# Side-chain edits in a minibinder against a DUF3891 protein

The target is a DUF3891 domain-containing protein from Bacteroidota.

Target sequence: MIVNYTESGWQIITQRSHGLLAAQICAHWRKDRQPERWVETLIATAEHDDVYNEWQNTDLLNEAGGPVNFKQTGFKLEYGERLIDMAETKSAYIALLISRHIQFIHGEDLTAKTFISSLKKKEKNWLLVAGVKTQEVDRAYELVEFCDAFSLLICQGLVQPEGRKIEISKGPDGRAYEMRASGDDLIVEPWPYDVDSVVLSWESRTLSQLSFKSVELFKKAVIDANPVTHQLRLLKCP

Starting binder sequence: SEDEEEIKELQELIEEKAKELVKQAKKLAKVLQRGKERGKYTFDEAMEIKRIKLDMQSSTDAMVLATEEIEEILQ

Predicted starting complex, target first:
């Protein structure tokens, strides 16, 4: 889960809601630069974190009884294995993209080394089954990674005063994408879409209680909270 | 007494979190100043700003909760 603190308490964005926001960023991508396997690329973007389910997970609270932000979690073999199993049941192409994602986020974690090695051994067969080359997968993953990074910046409300820029990522084609505030909107440069503006939306839940004695009490509070829909407009630089 | 010892432990926790809060605020100002001077923040700096703000909020919440526990003991 993505955790923000607000004047009303803890704002929670579920990991799967973040995935759907990443998919919205992906879905509007300019057609002349979309990967050929477009539907599968979009699905991989939406589902790259789908192993996480805050209704079912048990490791949601820190020692102080507060919610654990996604950046405070490390590699867990069970989650990596389940995420790959979920991807393989859809297609080898999606498994290739999710394998890239796992390698990207855990590539320097020594506890993930054996698992990542096993993914690399499977890659040749996934490429054969999908009928794609490594270069195609690498380019498609650049888009998945950009959409993930941008969604994380949005979910965390990361803007800077006086329209100062934040680098999103090097994005597809090695371009350095940046964002900046413009009133209630974001300007994105270079502009990645065929339209002049895009409206994104995602849900959050807010908890006024700051400390929980058990995961079960925390889950009940999150489930019982009314979701609130946020909207954000992305604009082309004038 | 046990109450007196518990209150002392809670006061020590409050002092510890206040010191952490000052340290966190200085770290935040440093990251913000560098990005202001360059006119741009990297992705990693934006994530660091968020992490520091969450840590500061956690320190503040711990102090408030410890204060409420002291009040409860002294009822």
């Amino acid at each position: 889960m993505i955790v923000n603190y607000t004047e009303s308490g803890w704002q929670i964005i579920t990991q799967r809601s973040h995935g759907l926001l990443a998919a919205q960023i992906c879905a509007h991508w300019r057609k002349d630069r979309q990967p050929e396997r477009w539907v599968e690329t979009l699905i991989a973007t939406a589902e790259h974190d789908d192993v996480y389910n805050e209704w079912q997970n048990t490791d949601l609270l820190n020692e102080a009884g507060g919610p654990v932000n996604f950046k405070q979690t490390g590699f867990k073999l069970e989650y990596g294995e389940r995420l790959i199993d979920m991807a393989e049941t859809k297609s080898a192409y999606i498994a290739l993209l999710i394998s890239r994602h796992i390698q990207f986020i855990h590539g320097e974690d020594l506890t993930a080394k054996t698992f990542i090695s096993s993914l690399k051994k499977k890659e040749k067969n996934w490429l054969l089954v999908a009928g794609v080359k490594t270069q195609e997968v690498d380019r498609a993953y650049e888009l998945v990674e950009f959409c993930d990074a941008f969604s994380l910046l949005i979910c965390q409300g990361l803007v800077q005063p006086e329209g100062r820029k934040i680098e999103i990522s090097k994005g597809p084609d090695g371009r350095a994408y940046e964002m900046r505030a413009s009133g209630d909107d974001l300007i994105v440069e270079p502009w990645p879409y065929d339209v002049d503006s895009v409206v994104l939306s995602w849900e959050s839940r807010t908890l006024s209680q700051l400390s929980f004695k058990s995961v079960e009490l925390f889950k009940k509070a999150v489930i019982d909270a009314n979701p609130v829909t946020h909207q954000l407009r992305l604009l082309k630089c004038p | 007494s046990e109450d007196e010892e518990e209150i002392k432990e809670l006061q020590e926790l409050i002092e510890e979190k206040a010191k952490e809060l000052v340290k966190q605020a200085k770290k935040l100002a440093k990251v913000l100043q560098r990005g202001k001077e360059r006119g741009k923040y990297t992705f990693d700096e934006a994530m660091e700003i968020k992490r520091i703000k969450l840590d500061m909020q956690s320190s503040t919440d711990a102090m408030v909760l410890a204060t409420e526990e002291i009040e409860e003991i002294l009822q």

All structures and effects on binding described here are computed by a model rather than measured.

## Trial 1: K40E

K40E is expected to reduce affinity sharply relative to the starting design, which remains the reference. The binder's loop residue Lys40 lies against target Lys165 and forms a salt bridge with target Glu178. With glutamate there, the model cannot place the binder reliably, probably because attraction to Glu178 becomes repulsion.

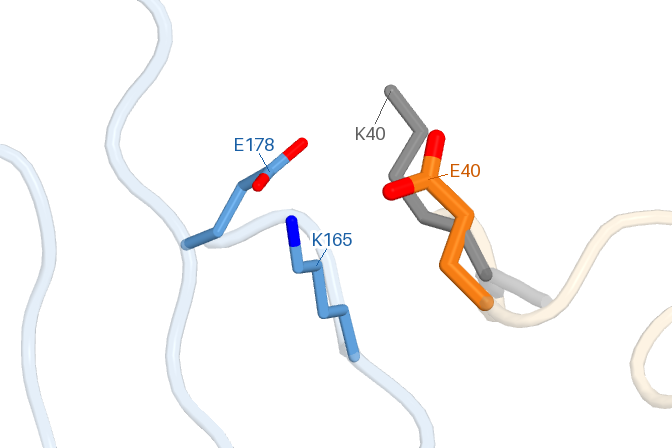
K40E overlaid on the reference pose, with the old side chain gray, the new one orange, and target Lys165 and Glu178 blue. In every panel, a dashed line is a polar contact in that particular model; only those that persist from model to model count as bonds in the text.

## Trial 2: D61L

Predicted binding is improved by D61L. In the binder's second helix, Asp61 only grazes target Trp10 and Leu210, whereas leucine settles against Leu210. A nonpolar side chain presumably suits this hydrophobic patch better than a carboxylate, which is costly to take out of water. This variant becomes the reference.

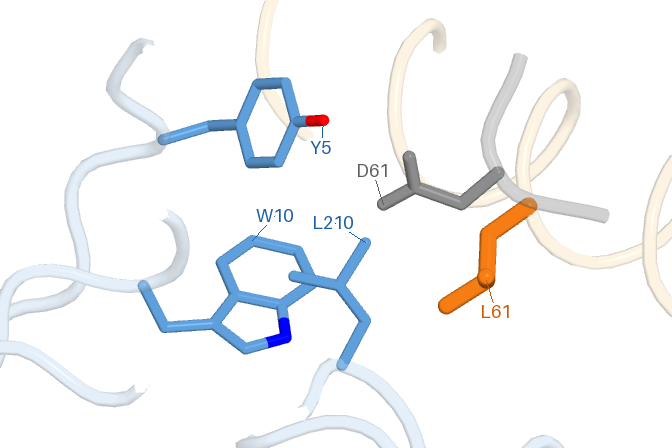
D61L with target Tyr5, Trp10 and Leu210.

## Trial 3: L61R

L61R underperforms the new reference in silico. Arginine still rests against target Leu210, so simply reaching that residue is not enough. Since both aspartate and arginine trail leucine, the site appears to prefer a hydrophobic group to either charge. The binder keeps Leu61.

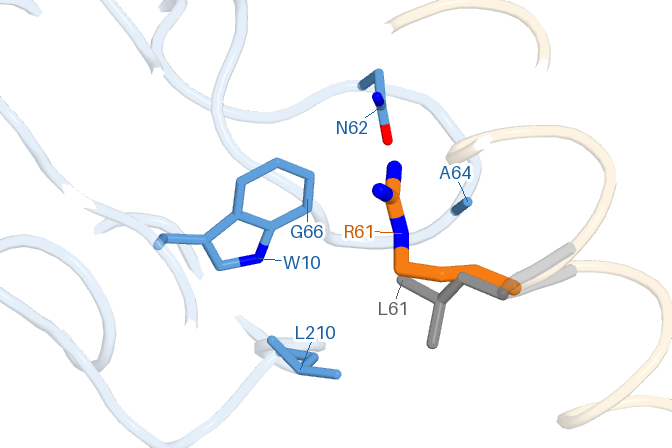
L61R near target Trp10, Asn62, Ala64 and Leu210.

## Trial 4: L54H

The L54H variant is inferior by the score and is dropped. Binder Leu54, in the second helix, sits against target Asn69. Histidine gives up that contact and only brushes target Trp10, suggesting that a flat, polar ring fills this space less well.

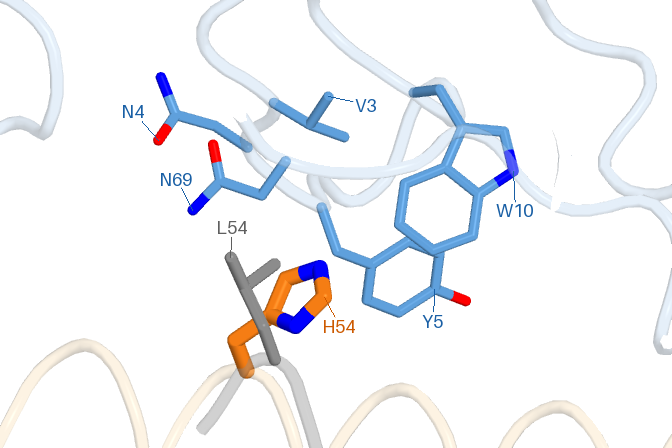
L54H among target Val3, Asn4, Tyr5, Trp10 and Asn69.

## Trial 5: F43V

With F43V, predicted binding is greatly reduced. Phe43, near the start of the binder's second helix, nestles among target Ala149, Leu153 and Ile168, and its backbone hydrogen-bonds to that of target Glu167. Valine makes only glancing contacts, and the binder shifts: its Gly39 loses a backbone hydrogen bond to target Lys165, and its Lys36 leaves target Arg164. Valine is probably too short to anchor this region, and Phe43 stays.

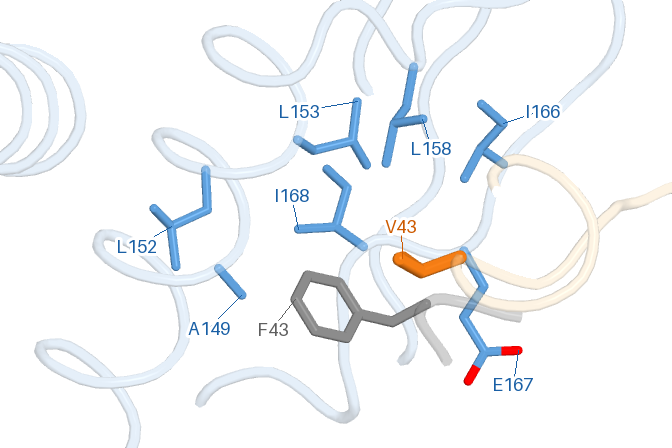
F43V with target residues including Ala149, Leu153, Glu167 and Ile168.

## Trial 6: L54P

L54P underperforms by a wide margin in silico and is set aside. The leucine that meets target Asn69 is gone, and no dependable binding mode emerges. Proline lacks the amide hydrogen needed for helical hydrogen bonding, so it may distort the binder's second helix as well as remove a contact.

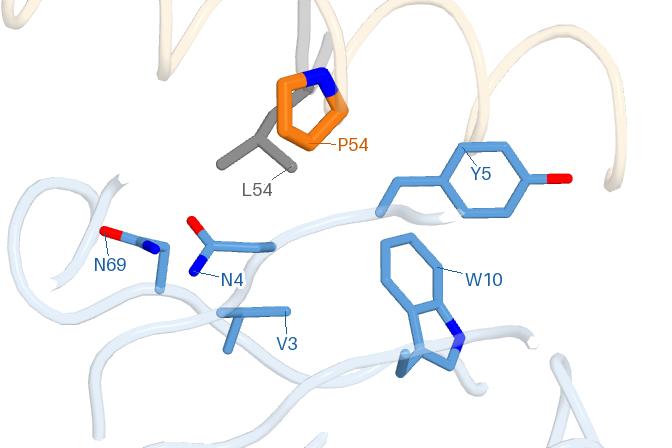
L54P beside target Val3, Asn4, Tyr5, Trp10 and Asn69.

## Trial 7: A46L

A46L is expected to reduce affinity severely. In the reference, Ala46 of the binder's second helix lightly contacts target Leu153, Leu158 and Ile166. That might look like a hydrophobic gap to fill, but leucine leaves the binder's placement uncertain. There is likely room only for something small, and alanine is retained.

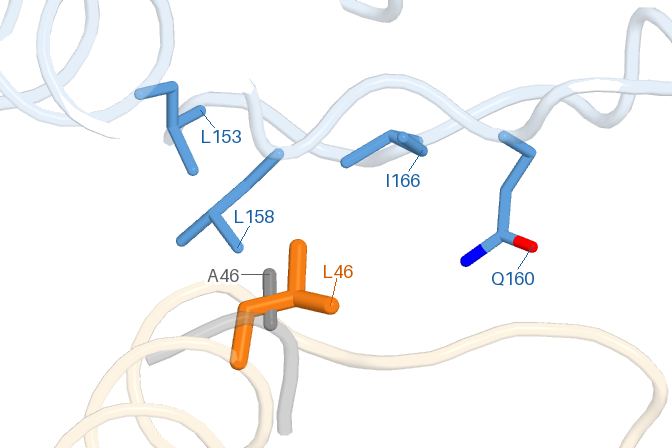
A46L facing target Leu153, Leu158, Gln160 and Ile166.

## Trial 8: Y41K

By the score, Y41K is far inferior to the reference. The binder's loop residue Tyr41 leans on target Gln160 and Arg164, while its backbone hydrogen-bonds to the backbone of target Lys165 and Glu167. The lysine variant yields no convincing complex. Losing the ring and adding positive charge near Arg164 could both unsettle this pairing, and tyrosine is kept.

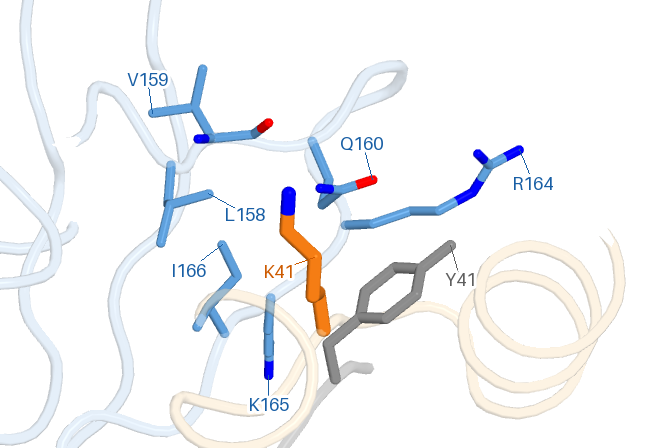
Y41K superimposed on the reference pose, near target Gln160, Arg164 and Lys165.

## Trial 9: M47V

Predicted binding is much reduced with M47V. Met47 extends from the binder's second helix to target Leu152 and Leu153, while the valine variant has no well-defined position on the target. Valine is also nonpolar, but its shorter reach and lower helix propensity may explain the loss. The edit is not kept.

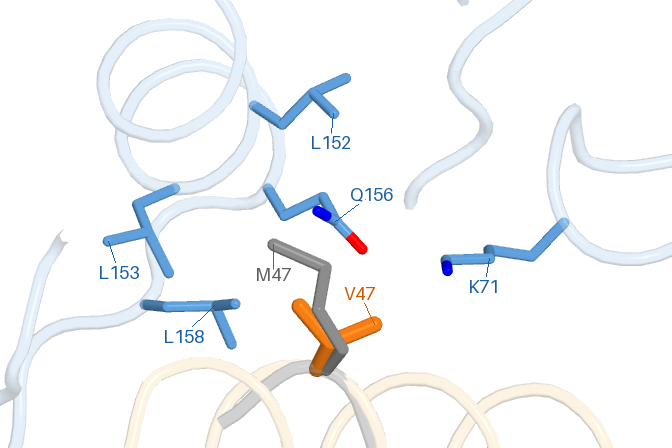
M47V with target Lys71, Leu152, Leu153, Gln156 and Leu158.

## Trial 10: D55N

D55N leaves predicted binding essentially unchanged. At this second-helix position, aspartate and asparagine both just skim target Gln72, so the charge seems to matter little. Binder Lys40 gains closer contact with target Glu178 without evident benefit, and the reference keeps Asp55.

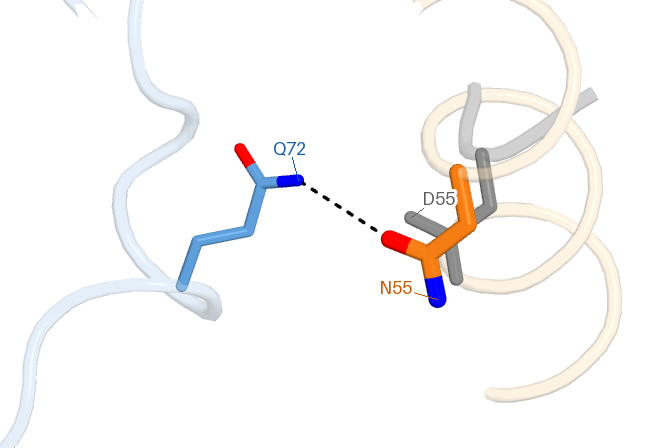
D55N next to target Gln72.

## Trial 11: F43L

F43L strongly underperforms in silico and is discarded. Where phenylalanine fits against target Ala149, Leu153 and Ile168, leucine gives no reliably docked structure. Together with the valine result, this suggests that the pocket needs the size and shape of the ring as well as its hydrophobicity.

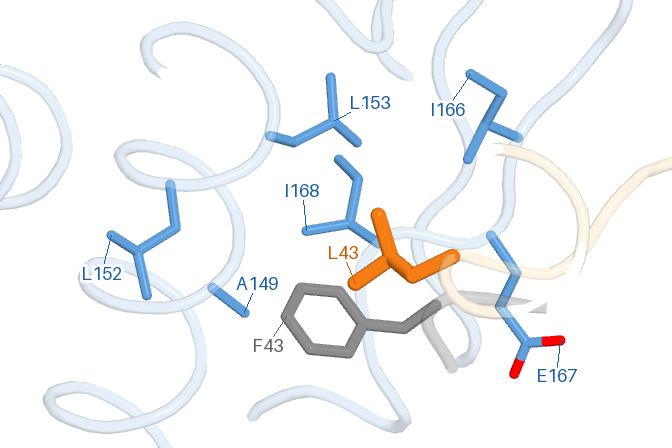
F43L among target Ala149, Leu153, Ile166 and Ile168.

## Trial 12: L65Y

L65Y is about level with the reference by the score. Both side chains, far along the binder's second helix, lie against target Ser211, which suggests a site with room to spare. Closer contact between binder Lys40 and target Glu178 again brings no clear gain, and the binder retains Leu65.

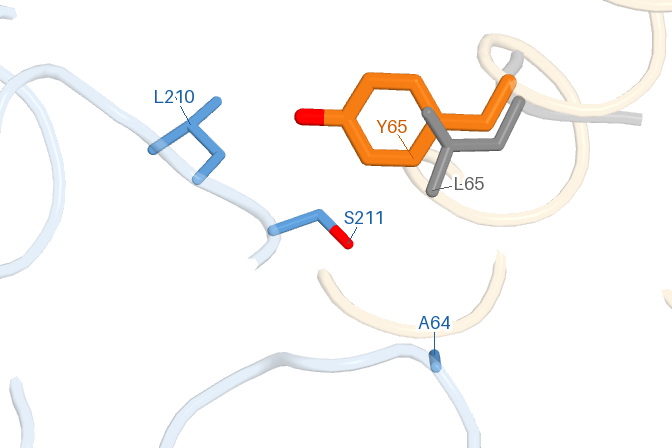
L65Y alongside target Ala64, Leu210 and Ser211.

## Trial 13: K40E

K40E, now made in the binder carrying Leu61, is again expected to reduce affinity greatly. The lysine's contact with target Lys165 and salt bridge to target Glu178 give way to an uncertain complex. The improvement at binder position 61 apparently cannot offset this charge reversal, so lysine stays.

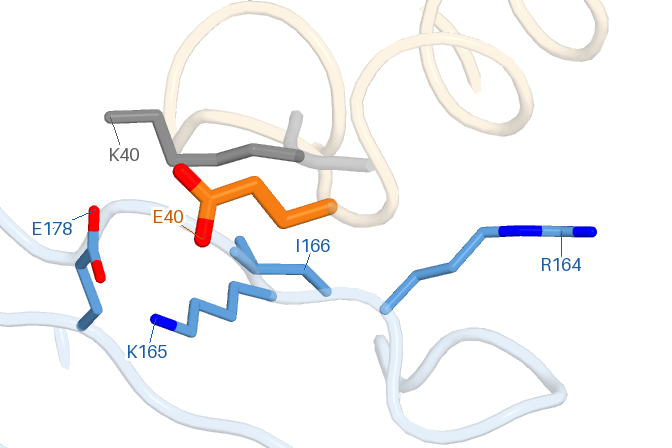
K40E laid over the reference pose, with target Arg164, Lys165, Ile166 and Glu178.

## Trial 14: M47D

M47D is much inferior by the score and is not carried forward. It replaces the methionine lying against target Leu152 and Leu153 with a short, charged side chain, and the model settles on no clear arrangement. Burying a charge is probably costly, though the valine result suggests that lost reach also matters.

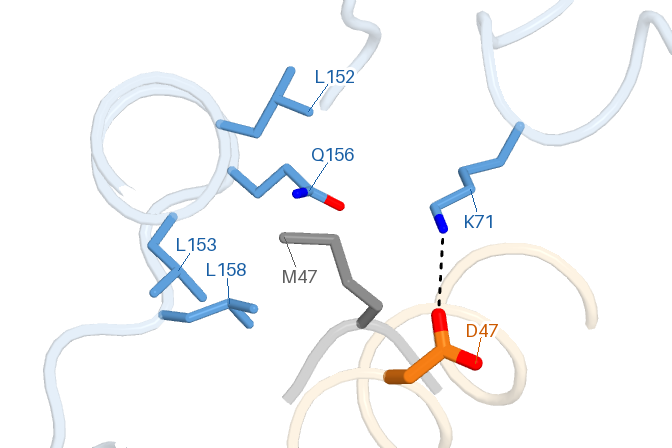
M47D near target Lys71, Leu152, Leu153, Gln156 and Leu158.

## Trial 15: F43K

For F43K, predicted binding is drastically reduced. Lysine brings a charged, flexible chain to the nonpolar pocket formed by target Ala149, Leu153 and Ile168, and no trustworthy complex results. Like valine and leucine, it seems unable to stand in for the aromatic ring, which the reference retains.

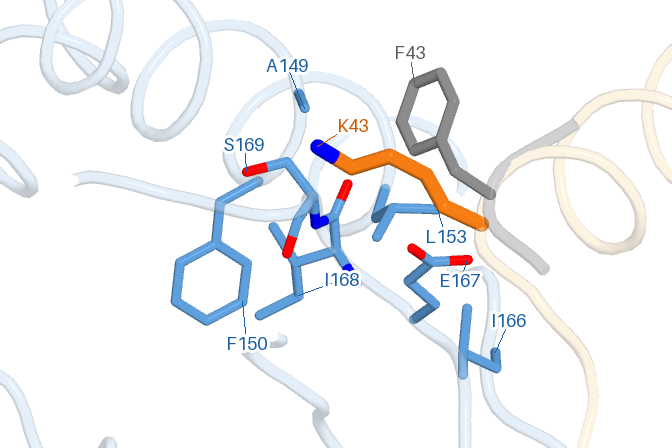
F43K overlaid on the reference pose, with target Ala149, Phe150, Leu153 and Ile168.

## Trial 16: K50H

K50H outperforms the reference in silico. Lys50, in the binder's second helix, hydrogen-bonds to target Asn4 and contacts target Gln156 and Leu158. Histidine preserves these interactions and adds hydrogen bonds to Gln156 and the backbone of target Val3. Its compact ring can both donate and accept hydrogen bonds, which plausibly suits this polar site.

Other changes may contribute: binder Met47 moves from target Leu152 and Leu153 to target Lys71, and binder Lys40 sits more snugly against target Glu178. K50H joins D61L in the reference.

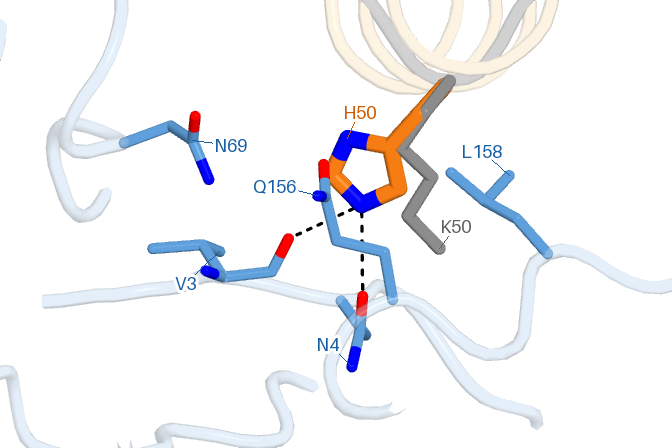
K50H with target Val3, Asn4, Asn69, Gln156 and Leu158.

## Trial 17: Q57V

Q57V is expected to enhance affinity over the D61L/K50H reference. Gln57, in the binder's second helix, rests on target Tyr5, while valine engages both Tyr5 and target Trp10. A compact nonpolar group likely complements these aromatic rings better than a polar amide. The edit is kept.

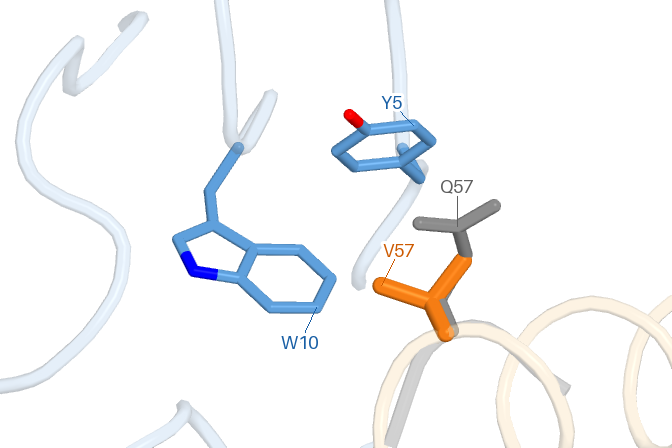
Q57V beside target Tyr5 and Trp10.

## The highest-ranked design: K50H/Q57V/D61L

K50H/Q57V/D61L is the best design in the series. It is far superior to the start by the score, and its interface is predicted with confidence.

Final binder sequence: SEDEEEIKELQELIEEKAKELVKQAKKLAKVLQRGKERGKYTFDEAMEIHRIKLDMVSSTLAMVLATEEIEEILQ

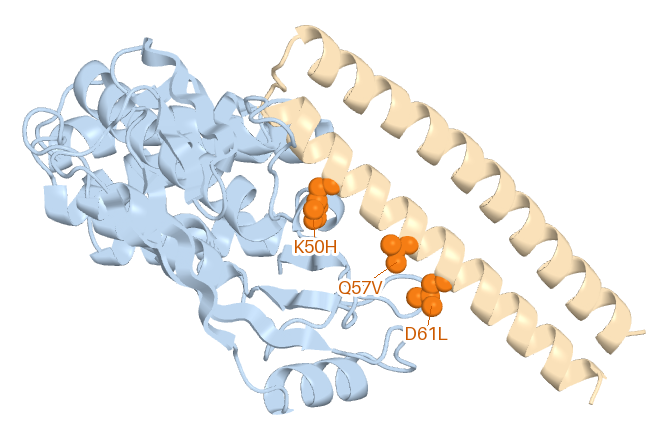
The whole final complex, with the target pale blue, the binder pale orange and the K50H/Q57V/D61L side chains as orange spheres.

## What this target wants from a binder

The predictions favor a binder loop that pairs its backbone with target Lys165 and Glu167, with Lys40 offering a positive charge to target Glu178 and Tyr41 laying a ring against target Gln160 and Arg164. In the helix that follows, they favor aromatic Phe43 in the hydrophobic pocket, small Ala46, and long, uncharged Met47, which in the final model contacts target Phe70, Lys71 and Gln156.

Further along the binder, His50 is preferred to lysine, apparently for its hydrogen bonds with target Val3, Asn4 and Gln156. Binder Leu54, Val57 and Leu61 then form a nonpolar stripe across target Val3, Tyr5, Trp10 and Leu210. Binder positions 55 and 65 each tolerate the one alternative tried.

The changes to avoid in the binder, according to the predictions, are a negative charge at 40, loss of the ring at 41 or 43, extra bulk at 46, short side chains at 47, histidine or especially proline at 54, and either charge at 61.